The target is an RNA polymerase alpha subunit C-terminal domain-containing protein from Desulfitobacterium metallireducens: MGLVEEDNEWEESCSMVIEGKATRFICDLCQKEYSTREAAEKCQEWCQRFVDSPNLTNLKLSPRVFNALYRAKIYTVSDLKKHSEEELLVIEGFGRKSVLEVREKLKQYEEVL

The starting design is a 63-residue minibinder: SAFMRVLRLLRRQDPEAAERWADFAKEFDLNSPGDVRRLLGELAFDAENMMYHEVYDAAMREQ

Backbone model:
């Protein structure tokens, strides 16, 4: 019994030729690529928030305080500083301990240059 | 538990953040289903905003 093997380099039957679209949309602040303009625009809008002031992640806040600030749409150090302690106390989940933590973490952040 | 799995995985990427979450978890009664649900809700919210949701998804994604 003979064994005959052939490479499968024979062309397949006809297939359609489709012009591919390789257009990518890139957030110019973080360099992530997206398939739609809308996604890249959302990314750029998010990243724009941190151009002039650091993300609150730099303060190393407790999860309780960090999440409460983010729910109140306070994302940056400068946004945080714009709020008085009285204004912070009305944030849901924010009490006197949270305000003291913010004061302490801001002081620590500013001492580490 | 799912929370402990997240802590374990997070310690590999950001041990300081993992420590902050472990301390926060002390405010919850992990034997209370309501408290566990609240803690996991806080974790999910944080993961969406911290851009490290891969750790969260790996710990939480089960079929």

The site is mostly helical, with target P63, F66 and Y70 offering nonpolar surface among the polar N67 and the positively charged K60, R64 and R71. From the binder's helix 2, E16 and E27 form salt bridges with target K60 and R64, while R20, W21 and F24 cover the stretch between those two residues. From helix 3, E42 engages target N67 and R71, F45 and N49 meet target Y70, and M50 lies against target T57 and F66.

Every structure and outcome here is computed, and none has been measured. Each variant is compared with the baseline, the best design up to that point.

## Variant 1: M51H

M51H leaves predicted binding essentially unchanged. The methionine, in a binder loop, only grazes target K32, whereas histidine settles against target C43 and W46. The new contacts bring no evident net gain, so the starting design remains the baseline.

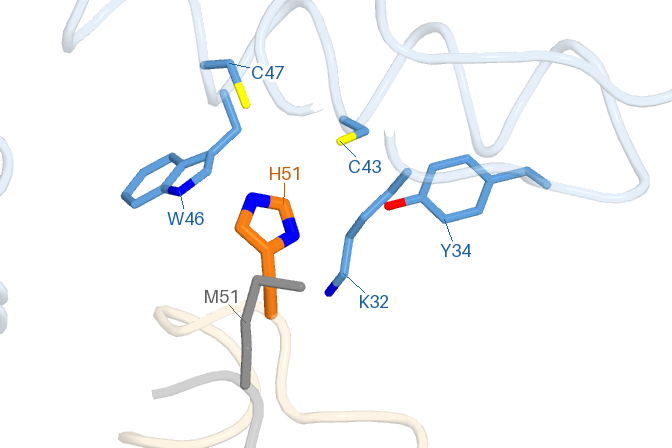
M51H near target K32, C43 and W46, with the old side chain in gray, the new one in orange and target residues in blue. Each close-up shows one of several predicted models, with close polar atoms joined by dashes; the text follows the consensus of the predictions, so the two can differ.

## Variant 2: D46E

D46E is computed to be neutral. The aspartate on helix 3 just brushes target F66 and N67, and the longer glutamate reaches far enough to rest on F66. It still brings a carboxylate to an aromatic ring, which may be why the closer fit earns nothing. The mutation is not kept.

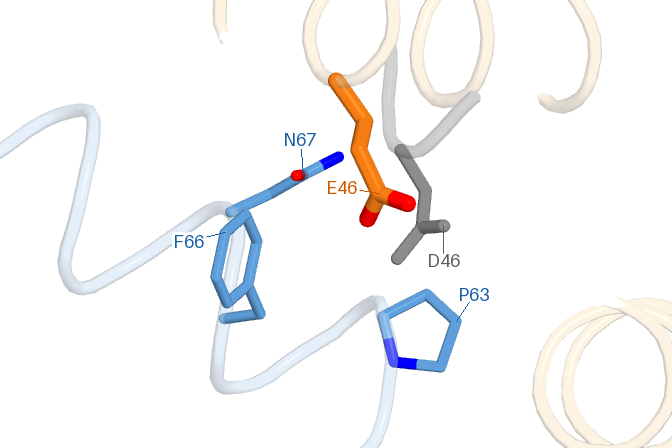
D46E beside target P63, F66 and N67.

## Variant 3: R20I+E27I+E42D

With R20I+E27I+E42D, predicted affinity is much lower, and the binder cannot be placed reliably. Isoleucine can reproduce neither R20's hydrogen bond to the backbone of target L61 nor E27's salt bridge with target R64. Aspartate at 42 keeps the charge but has less reach toward target N67 and R71. Any of these could contribute, and none is adopted.

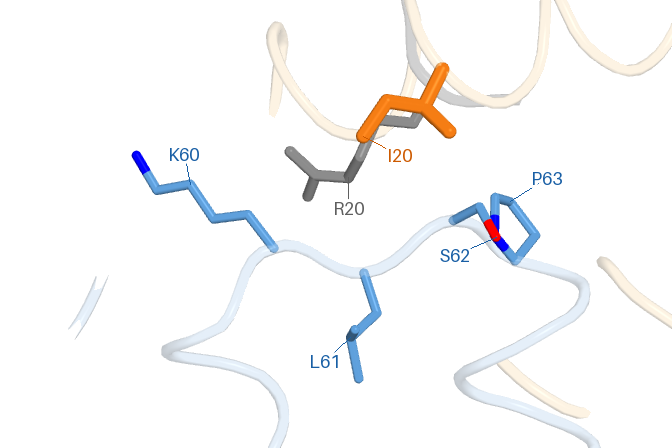
R20I overlaid on the baseline pose, with target K60, L61 and P63.

## Variant 4: F45A+D46P+M50V

F45A+D46P+M50V is expected to hurt badly, and yields no trustworthy complex. Alanine removes the ring that lies across target N67, Y70 and R71, and valine shortens the side chain that reaches target T57 and F66. Proline, lacking a backbone NH, may also distort helix 3. The effects cannot be separated, and the baseline stands.

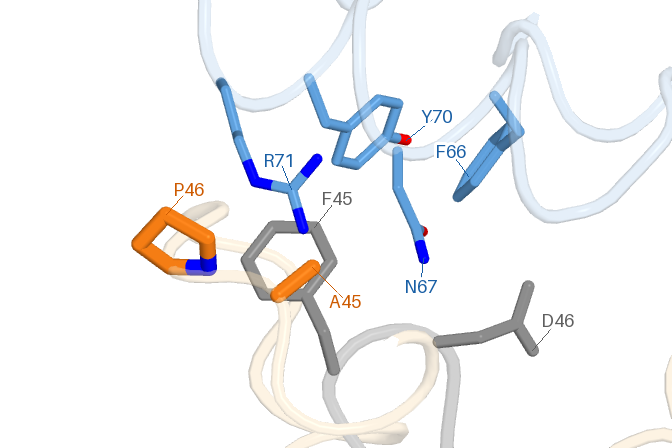
F45A and D46P facing target F66, N67, Y70 and R71.

## Variant 5: F24V+E42A+D46G

F24V+E42A+D46G underperforms by a wide margin in silico and is discarded. With the docking uncertain, I can only reason from the old contacts. Valine offers less surface than F24 does to target P63 and R64, and alanine has no carboxylate for target N67 and R71. Glycine at 46 gives up little contact but tends to loosen a helix.

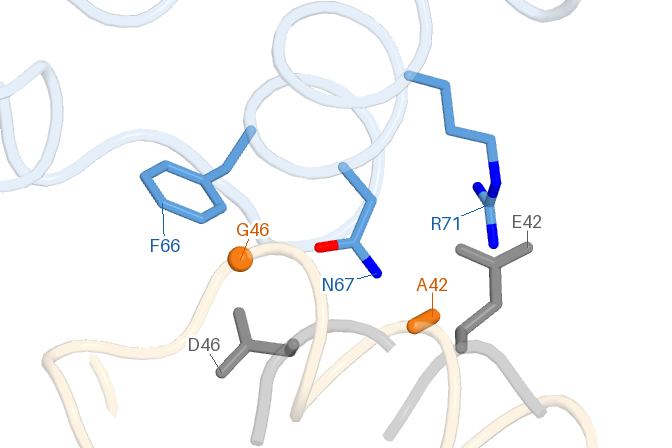
E42A and D46G superposed on the baseline pose, near target F66, N67 and R71.

## Variant 6: F45M

Predicted binding is reduced by F45M. Methionine still lies against target N67 and R71 but loses the phenylalanine's contact with Y70. Binder R20 picks up target P63 and binder D46 closes on target F66, without making up the difference. A broad, rigid ring probably spans this patch better than a flexible chain, and F45 stays.

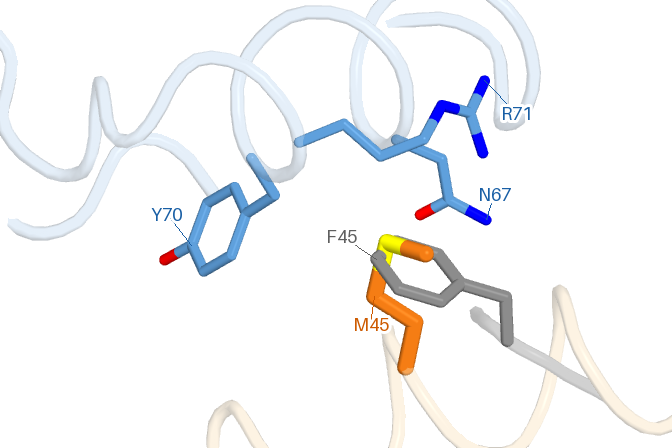
F45M with target N67, Y70 and R71.

## Variant 7: F24Y+E42D+N49V

F24Y+E42D+N49V is computed to be strongly unfavorable, leaving the binding mode unresolved. Tyrosine adds a hydroxyl to the ring over target P63 and R64, and valine puts a branched, nonpolar group in place of the amide beside target Y70. Shortening E42 could strain its bonds to target N67 and R71, but this variant cannot single out a cause. The baseline is retained.

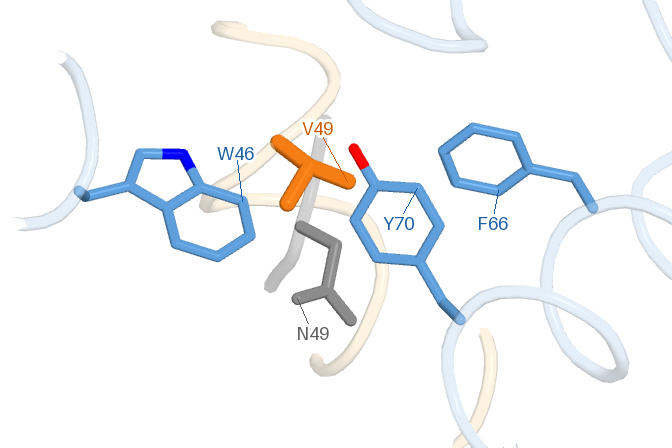
N49V near target W46, F66 and Y70.

## Variant 8: R20V

R20V lowers predicted affinity. The arginine runs alongside target K60 and hydrogen bonds to the backbone of L61, while valine does neither and touches P63 instead. Binder D46 also gains contact with target F66. In this design the arginine's reach and hydrogen bond seem to be worth more than the replacements, so it is retained.

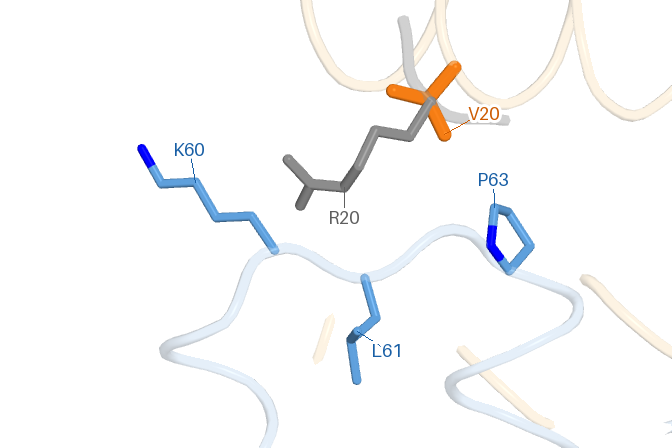
R20V next to target K60, L61 and P63.

## Variant 9: E16D+R20H+E42D

For E16D+R20H+E42D, predicted binding is sharply reduced, and no dependable pose emerges. All three side chains get shorter, which could pull 16 from target K60, 20 from the backbone of target L61, and 42 from target N67 and R71. E42D keeps turning up in poor variants, though always in company, so it is only a suspect. Nothing carries forward.

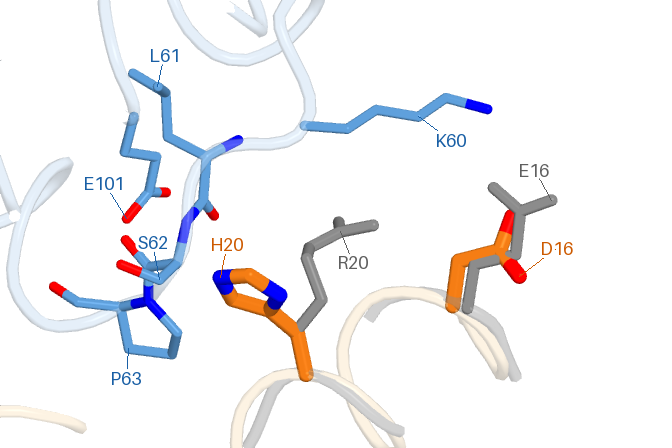
R20H and E16D laid onto the baseline pose, with target K60, L61, P63 and E101.

## Variant 10: E42M

E42M is expected to hurt severely. The glutamate hydrogen bonds to target N67, with both its side chain and a backbone contact involved, and forms a salt bridge with target R71. Methionine has similar length but no charge, and the complex can no longer be modelled with confidence. I infer that the carboxylate itself matters, and E42 stays.

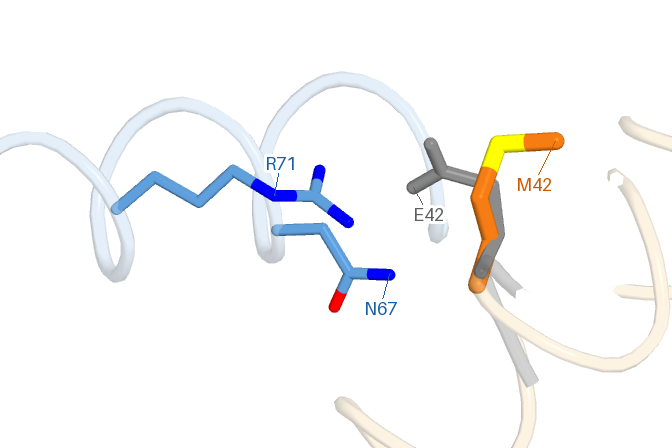
E42M overlaid on the baseline pose, facing target N67 and R71.

## Variant 11: F24Y+E27D+D46E

F24Y+E27D+D46E underperforms in silico, and its placement on the target is uncertain. D46E was neutral alone, which directs attention to the two helix 2 positions bordering target R64. Aspartate may be too short for E27's salt bridge, but an effect of the tyrosine or of the combination cannot be excluded. The set is dropped.

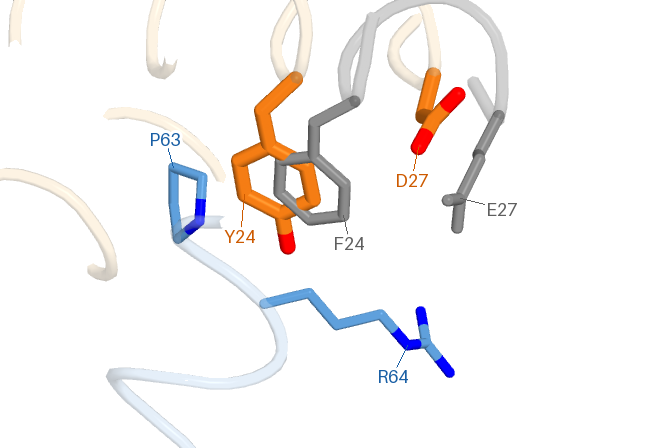
F24Y and E27D beside target P63 and R64.

## Variant 12: E27L

Predicted affinity is far lower with E27L, and no convincing complex is found. Leucine suits a helix well but offers no countercharge to target R64. The loss of E27's salt bridge is the likely cause, and it may have contributed to the results with isoleucine and aspartate here too. The baseline keeps its glutamate.

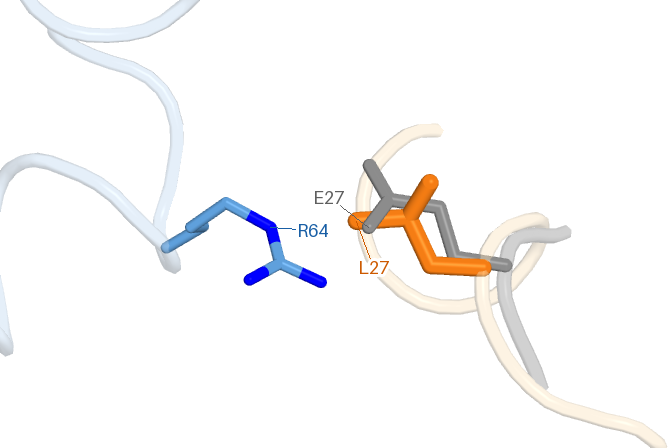
E27L superposed on the baseline pose, with target R64.

## Variant 13: E42L

E42L is computed to be highly unfavorable and is also set aside. Leucine can neither accept a hydrogen bond from target N67 nor pair with target R71, and the pose again becomes unreliable. Two differently shaped hydrophobic residues now give the same result, suggesting that bulk cannot stand in for this glutamate's polar interactions.

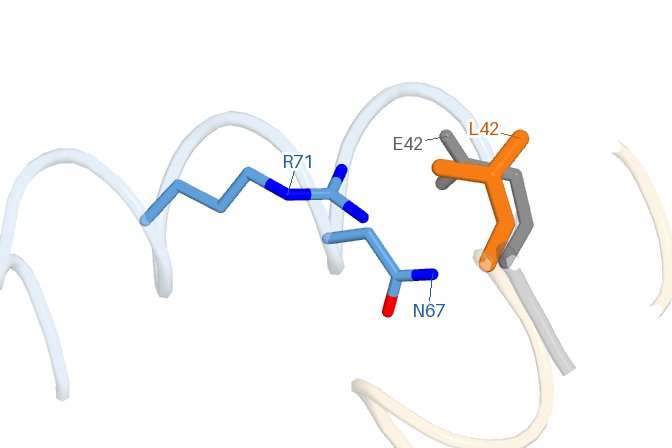
E42L laid onto the baseline pose, near target N67 and R71.

## Variant 14: D46S

Predicted binding is improved by D46S, which becomes the baseline. Serine skims target F66 and N67 just as aspartate does, so the contacts do not explain the gain. One possibility is that an unpaired negative charge is costly to shield from water here. That would also fit the neutral result with glutamate.

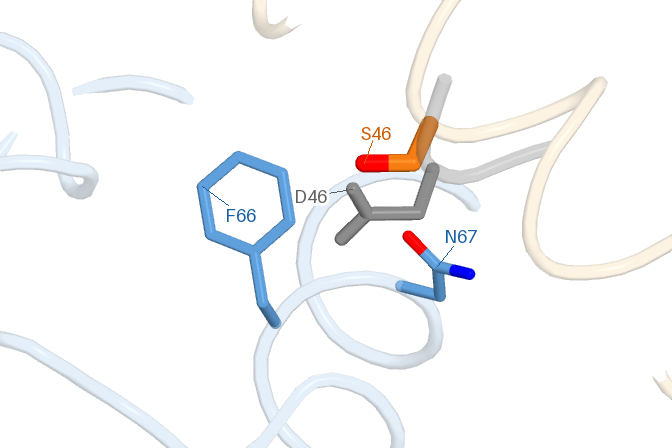
D46S beside target F66 and N67.

## Variant 15: F24Y+S46Y+N49V

F24Y+S46Y+N49V outperforms the serine baseline in silico, and all three mutations carry forward. Binder Y24 keeps the contacts with target P63 and R64, and V49 keeps the one with target Y70. Binder Y46 lies properly against target F66, which serine only skims. Nearby, binder M50 leaves target W46 and takes over target T57 and F66 from binder M51.

The aromatic contact at 46 is an attractive explanation, but no mutation is isolated. F24Y and N49V both appeared in variant 7, so E42D looks more suspect there, although position 46 also differs.

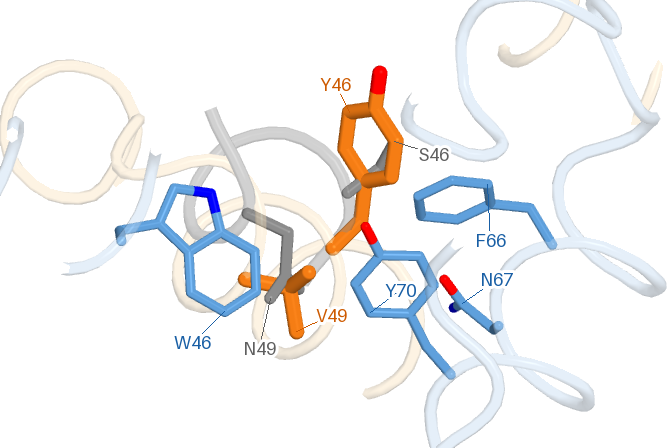
N49V and S46Y with target W46, F66, N67 and Y70.

## Variant 16: V49N

Predicted affinity is higher with V49N, and this reversion becomes the baseline. Both side chains rest against target Y70, and binder M50 actually loses its contact with target F66, so the contacts give no clear reason. Perhaps the branched valine sits awkwardly in helix 3. The previous gain evidently came from one or both tyrosines, in spite of the valine.

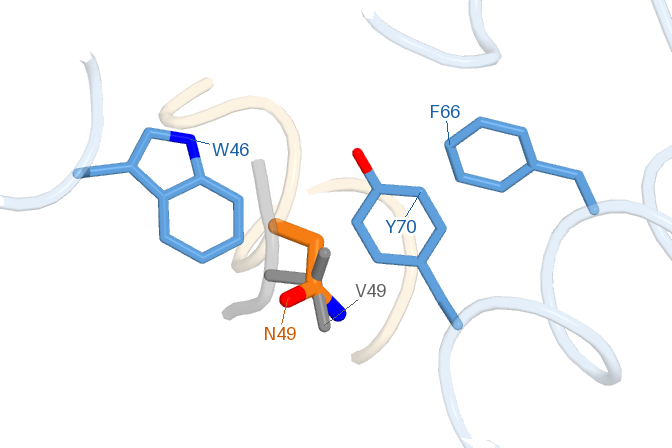
V49N near target W46, F66 and Y70.

## Variant 17: R20V

On this baseline, R20V leaves predicted binding about the same. Valine keeps the arginine's contact with target P63 and gives up the one with K60. Here R20 already lacks its hydrogen bond to target L61, which may be why the mutation that was unfavorable in variant 8 now makes little difference. The arginine stays.

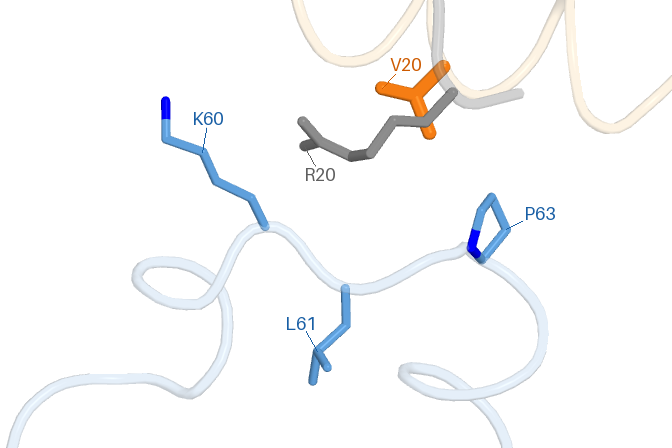
R20V with target K60, L61 and P63.

## The final design

The best design overall is variant 16, which differs from the start by F24Y+D46Y. Its predicted binding is much improved over the starting design, and its interface is modelled with confidence.

Its sequence is: SAFMRVLRLLRRQDPEAAERWADYAKEFDLNSPGDVRRLLGELAFYAENMMYHEVYDAAMREQ

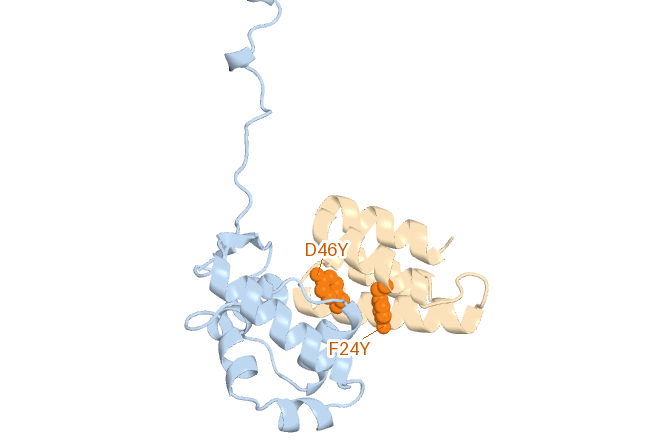
The final complex, with the target in pale blue, the binder in pale orange and the side chains that differ from the start as orange spheres.

## What this target wants

Above all, the predictions favor glutamates at binder positions 27 and 42, the first paired with target R64 and the second with target N67 and R71. Hydrophobic replacements at either are computed to be very costly. Aspartate appears only in combinations, all of them unfavorable. Binder E16 also retains its salt bridge with target K60, though it is never tested alone.

Around these charges, the favored surface is aromatic. Phenylalanine at 45 spans target N67, Y70 and R71, and is preferred to methionine. Binder W21 and Y24 cover target P63, and binder Y46 meets target F66, although the separate contributions of the two tyrosines are unknown. At 46, even a small uncharged serine is preferred to aspartate.

Toward the edges, the predictions favor asparagine over valine at 49, beside target Y70. Arginine is the safer choice at 20, though its advantage depends on the rest of the design, and 51 tolerates methionine or histidine. Avoid neutralizing the two key glutamates or giving up the ring at 45, and be wary of shortening those glutamates or putting proline or glycine into helix 3.